Nanobody substitutions against a Paracoccaceae dihydrodipicolinate reductase

This site asks a binder to cover small hydrophobic side chains on β-strands while also accommodating glycine-rich loops and scattered charges. Burying the former is generally favorable, but any polar group buried along with them needs a partner. The target is dihydrodipicolinate reductase from Paracoccaceae, possibly a single domain of it, and the binder is a 113-residue nanobody. All structures and effects here come from computational prediction and evaluation of the interface, and none is measured.

Target sequence: MKKLFLVACISASIASFGTAQADETETIKQAISGKTIVSGTAEIKLSKNGRMTGKAGSTTYKGAWTVRDGKFCRTITEPKKWAGTECQPTKLGGGIISLTGRNGPADWAIK

Starting nanobody: DVQLVESGGGLVQPGGSLRLSCAASESISGIIMLAWYRQGPGEQRELVAVIVGQTTTYYADSVKGRFTISRDNAKNMVYLLMSNLRPEDTAVYYCNRSRNAPWGQGTQVTVSS

The two are predicted to dock like this:
Amino acid sequence: MKKLFLVACISASIASFGTAQADETETIKQAISGKTIVSGTAEIKLSKNGRMTGKAGSTTYKGAWTVRDGKFCRTITEPKKWAGTECQPTKLGGGIISLTGRNGPADWAIK
Amino acid sequence: DVQLVESGGGLVQPGGSLRLSCAASESISGIIMLAWYRQGPGEQRELVAVIVGQTTTYYADSVKGRFTISRDNAKNMVYLLMSNLRPEDTAVYYCNRSRNAPWGQGTQVTVSS
Repeated sequence: MKKLFLVACISASIASFGTAQADETETIKQAISGKTIVSGTAEIKLSKNGRMTGKAGSTTYKGAWTVRDGKFCRTITEPKKWAGTECQPTKLGGGIISLTGRNGPADWAIK
Repeated sequence: DVQLVESGGGLVQPGGSLRLSCAASESISGIIMLAWYRQGPGEQRELVAVIVGQTTTYYADSVKGRFTISRDNAKNMVYLLMSNLRPEDTAVYYCNRSRNAPWGQGTQVTVSS
């Protein structure tokens, strides 16, 4: 039993400034892990094991995802012309996750 | 590219109702997410309502229970039915398939006594 779940609540005092950041990161992970996020015709499937597959127009891509320091991080491995890692600031609310890229925030519905 | 043109705005009394329309220049059946946004005087554009697929909807807390988003793929239309309107709903309303897609001119909604 995750008995220390309650102990973690009383141990919340150990959580200083990093607790606020860690809590936000975990909240974002819990909201999107195992889910598909969509925007327009684009979608990204976010497996619980950290794998990701996505679609942009007619092109599919795959790689890995995580949430780190309140940011959504993805690493594309295929196709190689899109390969790389990007971490985007996030804002969560109302069943939507906003990911901020170079053109500003983009809203993705969590389904 | 799909052009999305907003219409149906106007002046309405507090407590009133209004239906906004968003006409697409071509089929929207392949668009998974469509949304309404609004921008009030001196404010940033904010998300109001989202429809995912045919029936799954999300709403900003400020409009839950008062606004309804829907889509009609056969007519290439997206709608926003607004009820129990308040002065703070006064804004230019925009529909779009994503925040990064080109914006239309929007339609003005003014709620005033």

Numbering is sequential along each chain, with no antibody scheme applied. Each variant is compared with the parent, meaning the best design so far.

I31V shortens the binder's Ile31, a CDR1 residue that rests against target Gly40. Predicted affinity goes down, and the variant has no reliable pose. Valine may be too short to reach the glycine loop, though no new contacts are available to confirm this. The starting design remains the parent.

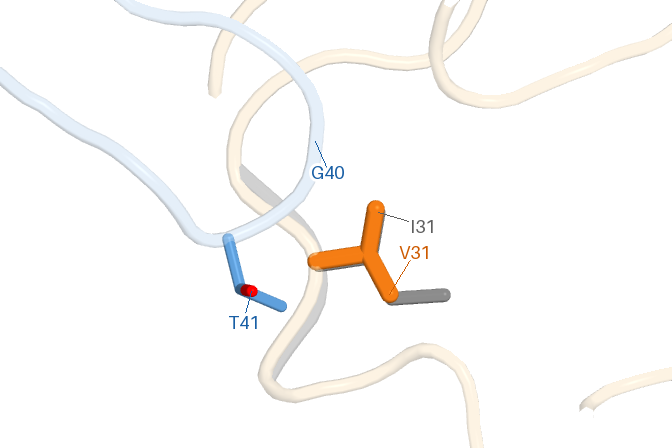
I31V overlaid on the parent's pose near target Gly40 and Thr41, with the old side chain gray, the new one orange and target residues blue. Only one of the repeated predictions is pictured each time, with dashes for its possible hydrogen bonds; the text goes by what most predictions agree on, which may be fewer bonds.

Y58S replaces Tyr58 in CDR2, which lies against target Gly95, Ile96 and Ala109 and hydrogen-bonds to the backbone of Ile110. Carrying serine, the nanobody is predicted to be a far weaker binder, and its placement is uncertain. Serine keeps a hydroxyl but presumably lacks the reach and surface of the ring.

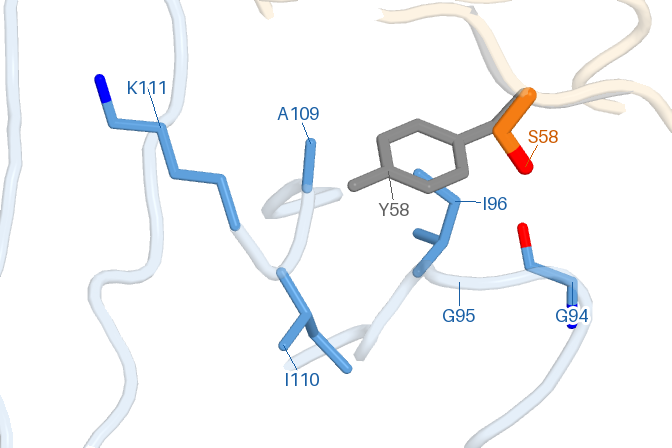
Y58S overlaid on the parent's pose, with target Gly95, Ile96, Ala109 and Ile110.

N100Y enlarges Asn100 in CDR3, which only grazes the target from Asn103 to Ala106. Given tyrosine, the binder is expected to bind much worse, and it does not dock convincingly. A rigid ring may be hard to fit here, but the parent's faint contacts do not explain so large a loss.

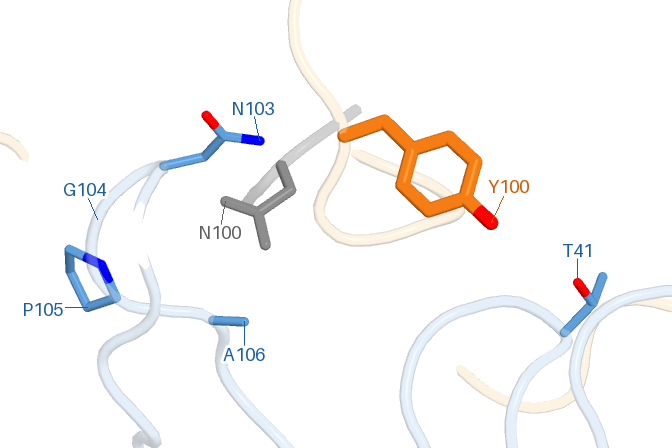
N100Y overlaid on the parent's pose, with target Asn103, Gly104, Pro105 and Ala106.

Y58Q puts a flexible amide in place of the binder's ring at target Gly95, Ile96 and Ala109. Computed binding strength shrinks sharply, with no dependable pose. Glutamine can form hydrogen bonds, but it probably makes a poor cover for this nonpolar patch.

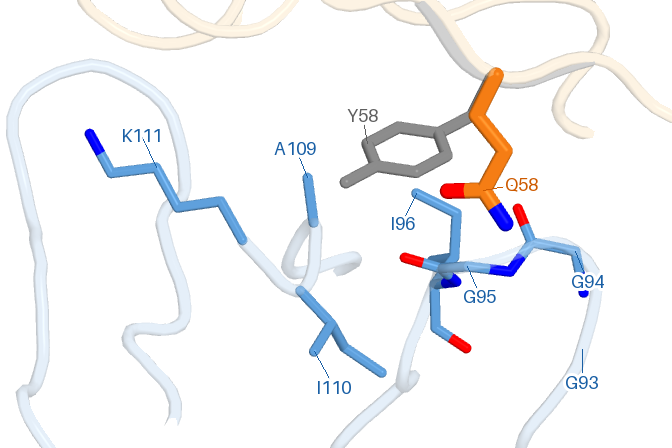
Y58Q overlaid on the parent's pose, with target Gly95, Ile96, Ala109 and Ile110.

V50F enlarges Val50, a CDR2 residue touching target Ile96. The change is predicted to hurt badly and leaves the binding geometry unresolved. Binder Leu47 and Tyr58 already share that isoleucine, so there may be no room for another ring.

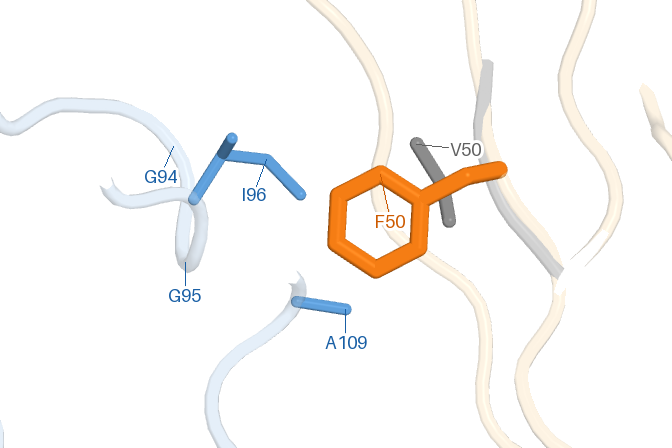
V50F overlaid on the parent's pose, with target Ile96 and Ala109.

Consider I32F. In CDR1, Ile32 contacts target Val38 and Glu43, and its backbone hydrogen-bonds with that of Gly40. Modelled affinity is greatly lowered, and no trustworthy pose emerges. Phenylalanine adds rigid bulk and offers the glutamate no charged partner, either of which could count against it.

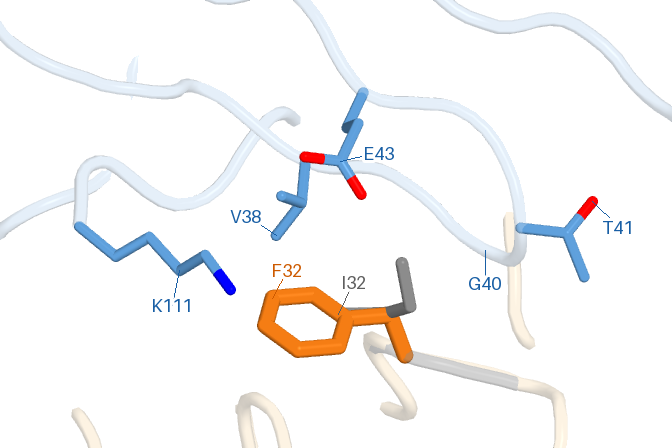
I32F overlaid on the parent's pose, with target Val38, Gly40 and Glu43.

V52A trims Val52 in CDR2, which sits against target Val38. Predicted affinity is far down, and the arrangement of the complex is in doubt. Removing two methyl groups plausibly leaves a gap at this hydrophobic contact.

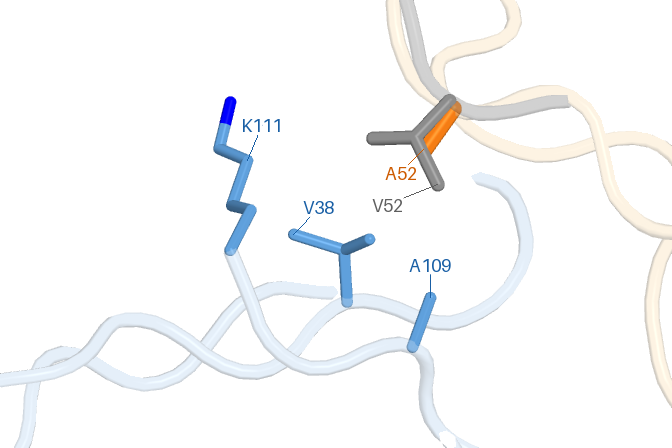
V52A overlaid on the parent's pose, with target Val38, Ala109 and Lys111.

V50T swaps a methyl for a hydroxyl on the binder's valine facing target Ile96. The variant is expected to be a much weaker binder and cannot be placed with confidence. Threonine is close to valine in shape, so polarity is the likely cost. Taken with V50F, this suggests a position that needs to be both compact and nonpolar.

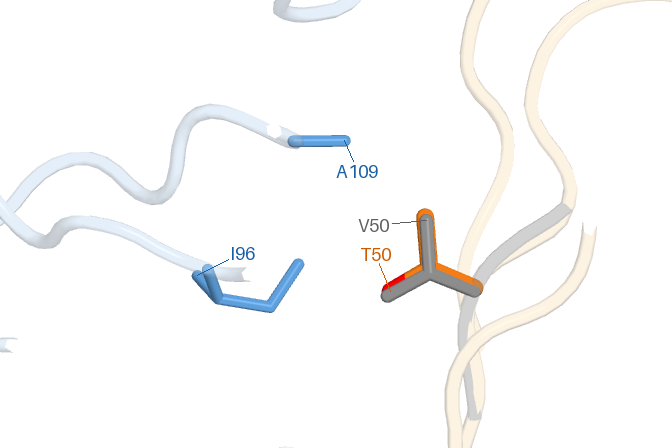
V50T overlaid on the parent's pose, with target Ile96 and Ala109.

Y58L puts an aliphatic side chain where the binder's tyrosine covers target Ile96 and bonds to the Ile110 backbone. With leucine, binding is predicted to be far worse, and the pose is unreliable. Hydrophobicity alone appears insufficient here.

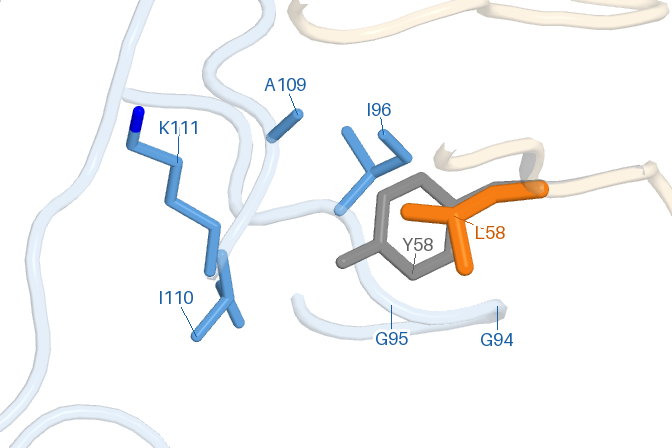
Y58L overlaid on the parent's pose, with target Gly95, Ile96, Ala109 and Ile110.

I32H introduces an imidazole at the binder position that meets target Val38 and Glu43. Computed binding strength declines, and the placement is doubtful. Histidine is mostly uncharged at neutral pH, so it may give up aliphatic packing without pairing well with the glutamate.

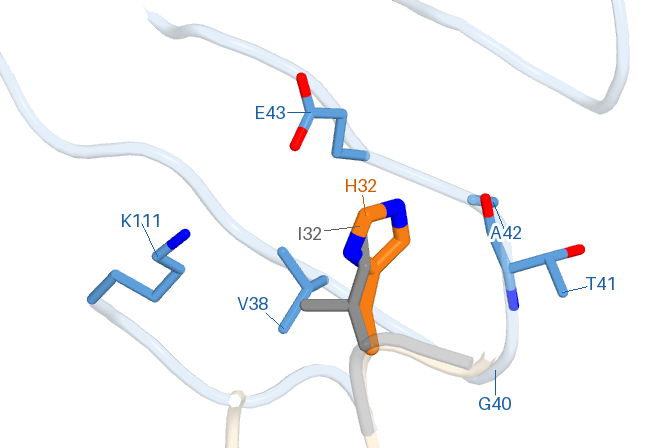
I32H, with target Val38, Gly40, Thr41 and Glu43.

Y58I installs a β-branched side chain in place of the binder's tyrosine over target Gly95, Ile96 and Ala109. The predicted effect is very harmful, again without a credible pose. Like leucine, isoleucine has neither a flat face nor a hydroxyl, which probably accounts for the loss.

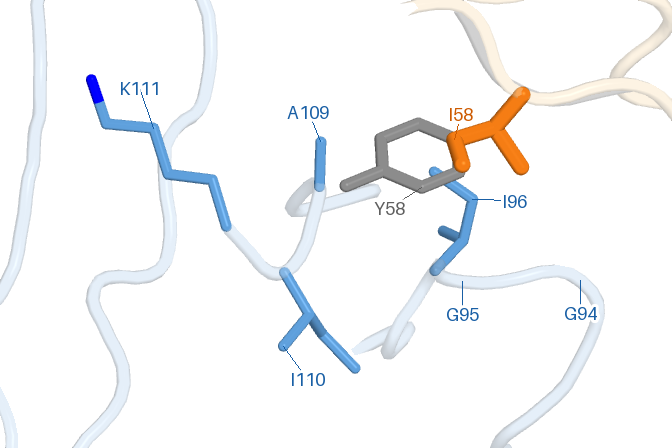
Y58I overlaid on the parent's pose, with target Gly95, Ile96, Ala109 and Ile110.

Consider I32K, which places a positive charge where the binder's isoleucine touches target Val38 and Glu43. Modelled affinity is raised. Lys32 keeps both contacts and the backbone hydrogen bond to Gly40, adds packing on Thr41, and forms a salt bridge with Glu43. Its flexible methylene chain likely stands in for isoleucine while its amine pairs with the acid, a combination neither phenylalanine nor histidine supplies. This variant becomes the parent.

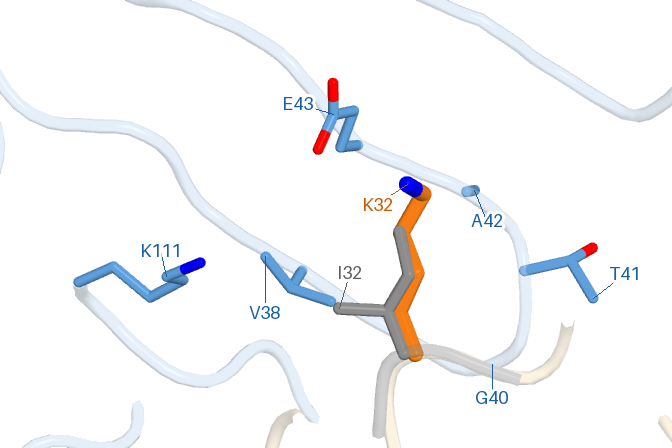
I32K, with target Val38, Gly40, Thr41 and Glu43.

Y58L is now made on the Lys32 parent, whose Tyr58 still covers target Gly95, Ile96 and Ala109 and bonds to Ile110. Predicted affinity is down. Leu58 reaches Gly95 and Ile96 but loses Ala109 and the hydrogen bond. Elsewhere, binder Val50 parts from target Ile96, Val52 parts from Lys111, and Arg99 no longer packs against Asp107. The tyrosine may therefore help seat its neighbors, and it stays.

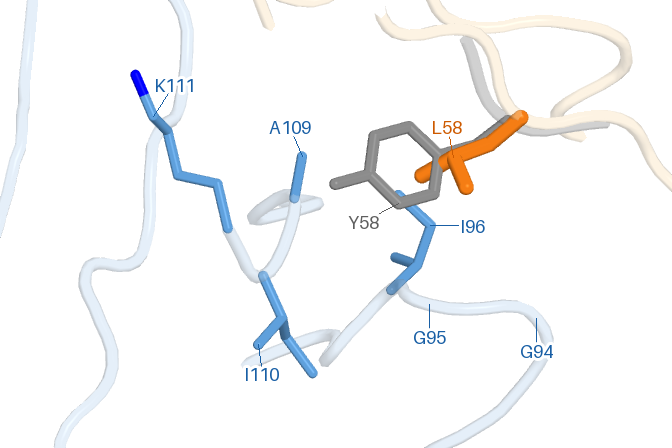
Y58L, with target Gly95, Ile96, Ala109, Ile110 and Lys111.

N100L replaces the CDR3 asparagine, which in this parent just brushes target Asn103 and Ala106. Carrying leucine, the nanobody is predicted to be a stronger binder. Leu100 settles against Asn103 and Gly104, probably because a nonpolar side chain of moderate size can lie along this loop without needing a hydrogen-bond partner. Tyrosine was tried only alongside Ile32, so the two are not strictly comparable. The parent now carries Lys32 and Leu100.

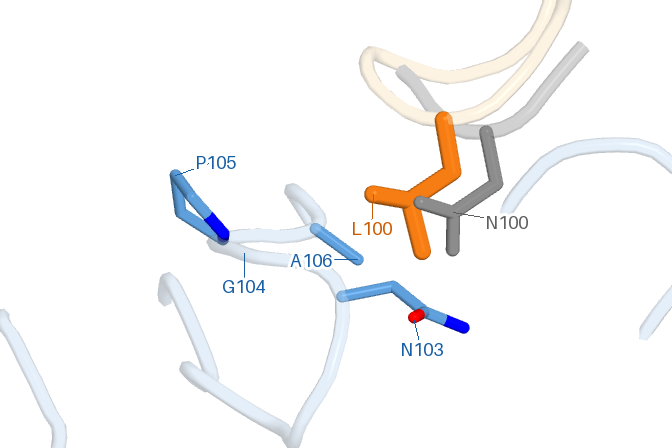
N100L, with target Asn103, Gly104, Pro105 and Ala106.

Y58L on this parent removes the same binder ring from target Gly95, Ile96 and Ala109, along with its bond to Ile110. The variant is expected to bind worse. Leu58 again touches only Gly95 and Ile96. Binder Arg97 gains packing on target Gly40, and Leu100 on Ala106, but Val50 loses Ile96 and Val52 loses Val38. The CDR3 gains apparently cannot offset a looser CDR2, and Tyr58 is retained.

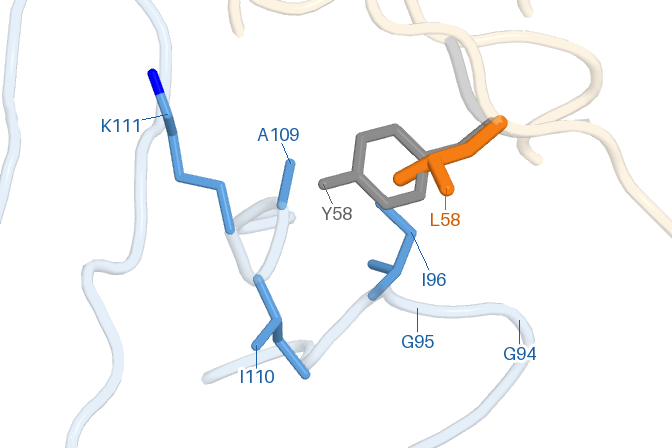
Y58L, with target Gly95, Ile96, Ala109 and Ile110.

K32I restores the binder's original isoleucine in place of the lysine that packs on target Val38, Thr41 and Glu43 and pairs with the glutamate. Computed binding strength falls steeply, and the pose becomes uncertain. Leu100 is still present, so it does not appear to compensate for the lysine, whose salt bridge may help fix the binder's orientation.

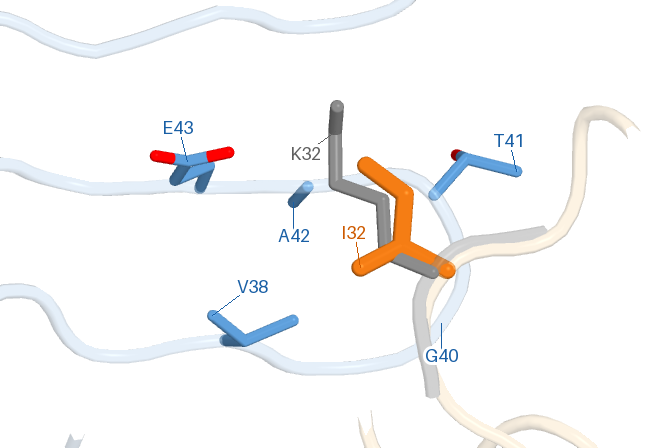
K32I overlaid on the parent's pose, with target Val38, Gly40, Thr41 and Glu43.

The best design overall carries I32K and N100L. It is predicted to bind far better than the start, with moderate confidence in the modelled interface.

Final nanobody: DVQLVESGGGLVQPGGSLRLSCAASESISGIKMLAWYRQGPGEQRELVAVIVGQTTTYYADSVKGRFTISRDNAKNMVYLLMSNLRPEDTAVYYCNRSRLAPWGQGTQVTVSS

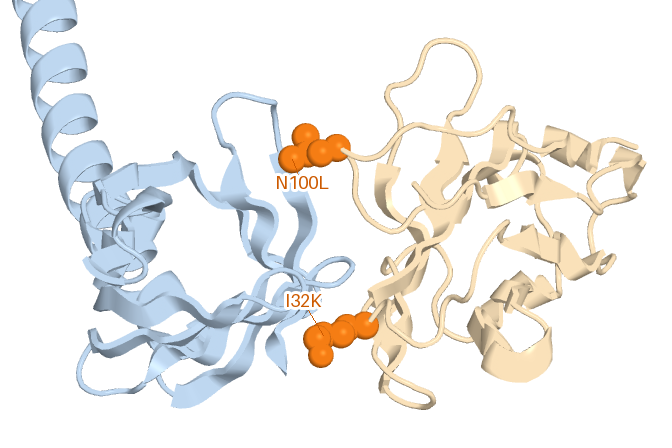
The final complex, with the target pale blue, the binder pale orange and the side chains that differ from the start as orange spheres.

The predictions favor a binder that combines close nonpolar packing with well-placed polar partners. In CDR1, they favor lysine at 32 to pair with target Glu43, and isoleucine at 31 against the Gly40 loop. In CDR2, they favor valines at 50 and 52, facing target Ile96 and Val38, and tyrosine at 58 to span Gly95, Ile96 and Ala109 while bonding to the Ile110 backbone. In CDR3, leucine at 100 suits target Asn103 and Gly104, at least when Lys32 is present.

Other modelled contacts are not tested by substitution. Binder Tyr37 and Arg99 engage target Asp107 through a hydrogen bond and a salt bridge, Leu47 packs on Ile96, and the backbones of Met33 and Arg97 bond with Gly40.

The predictions disfavor trimming binder positions 31 or 52, placing rings at 32, 50 or 100, making 50 polar, and trading Tyr58 for a smaller polar or aliphatic residue. Most of those variants lack a reliable pose, so the reasons for avoiding them are less certain than the direction of the predicted effect.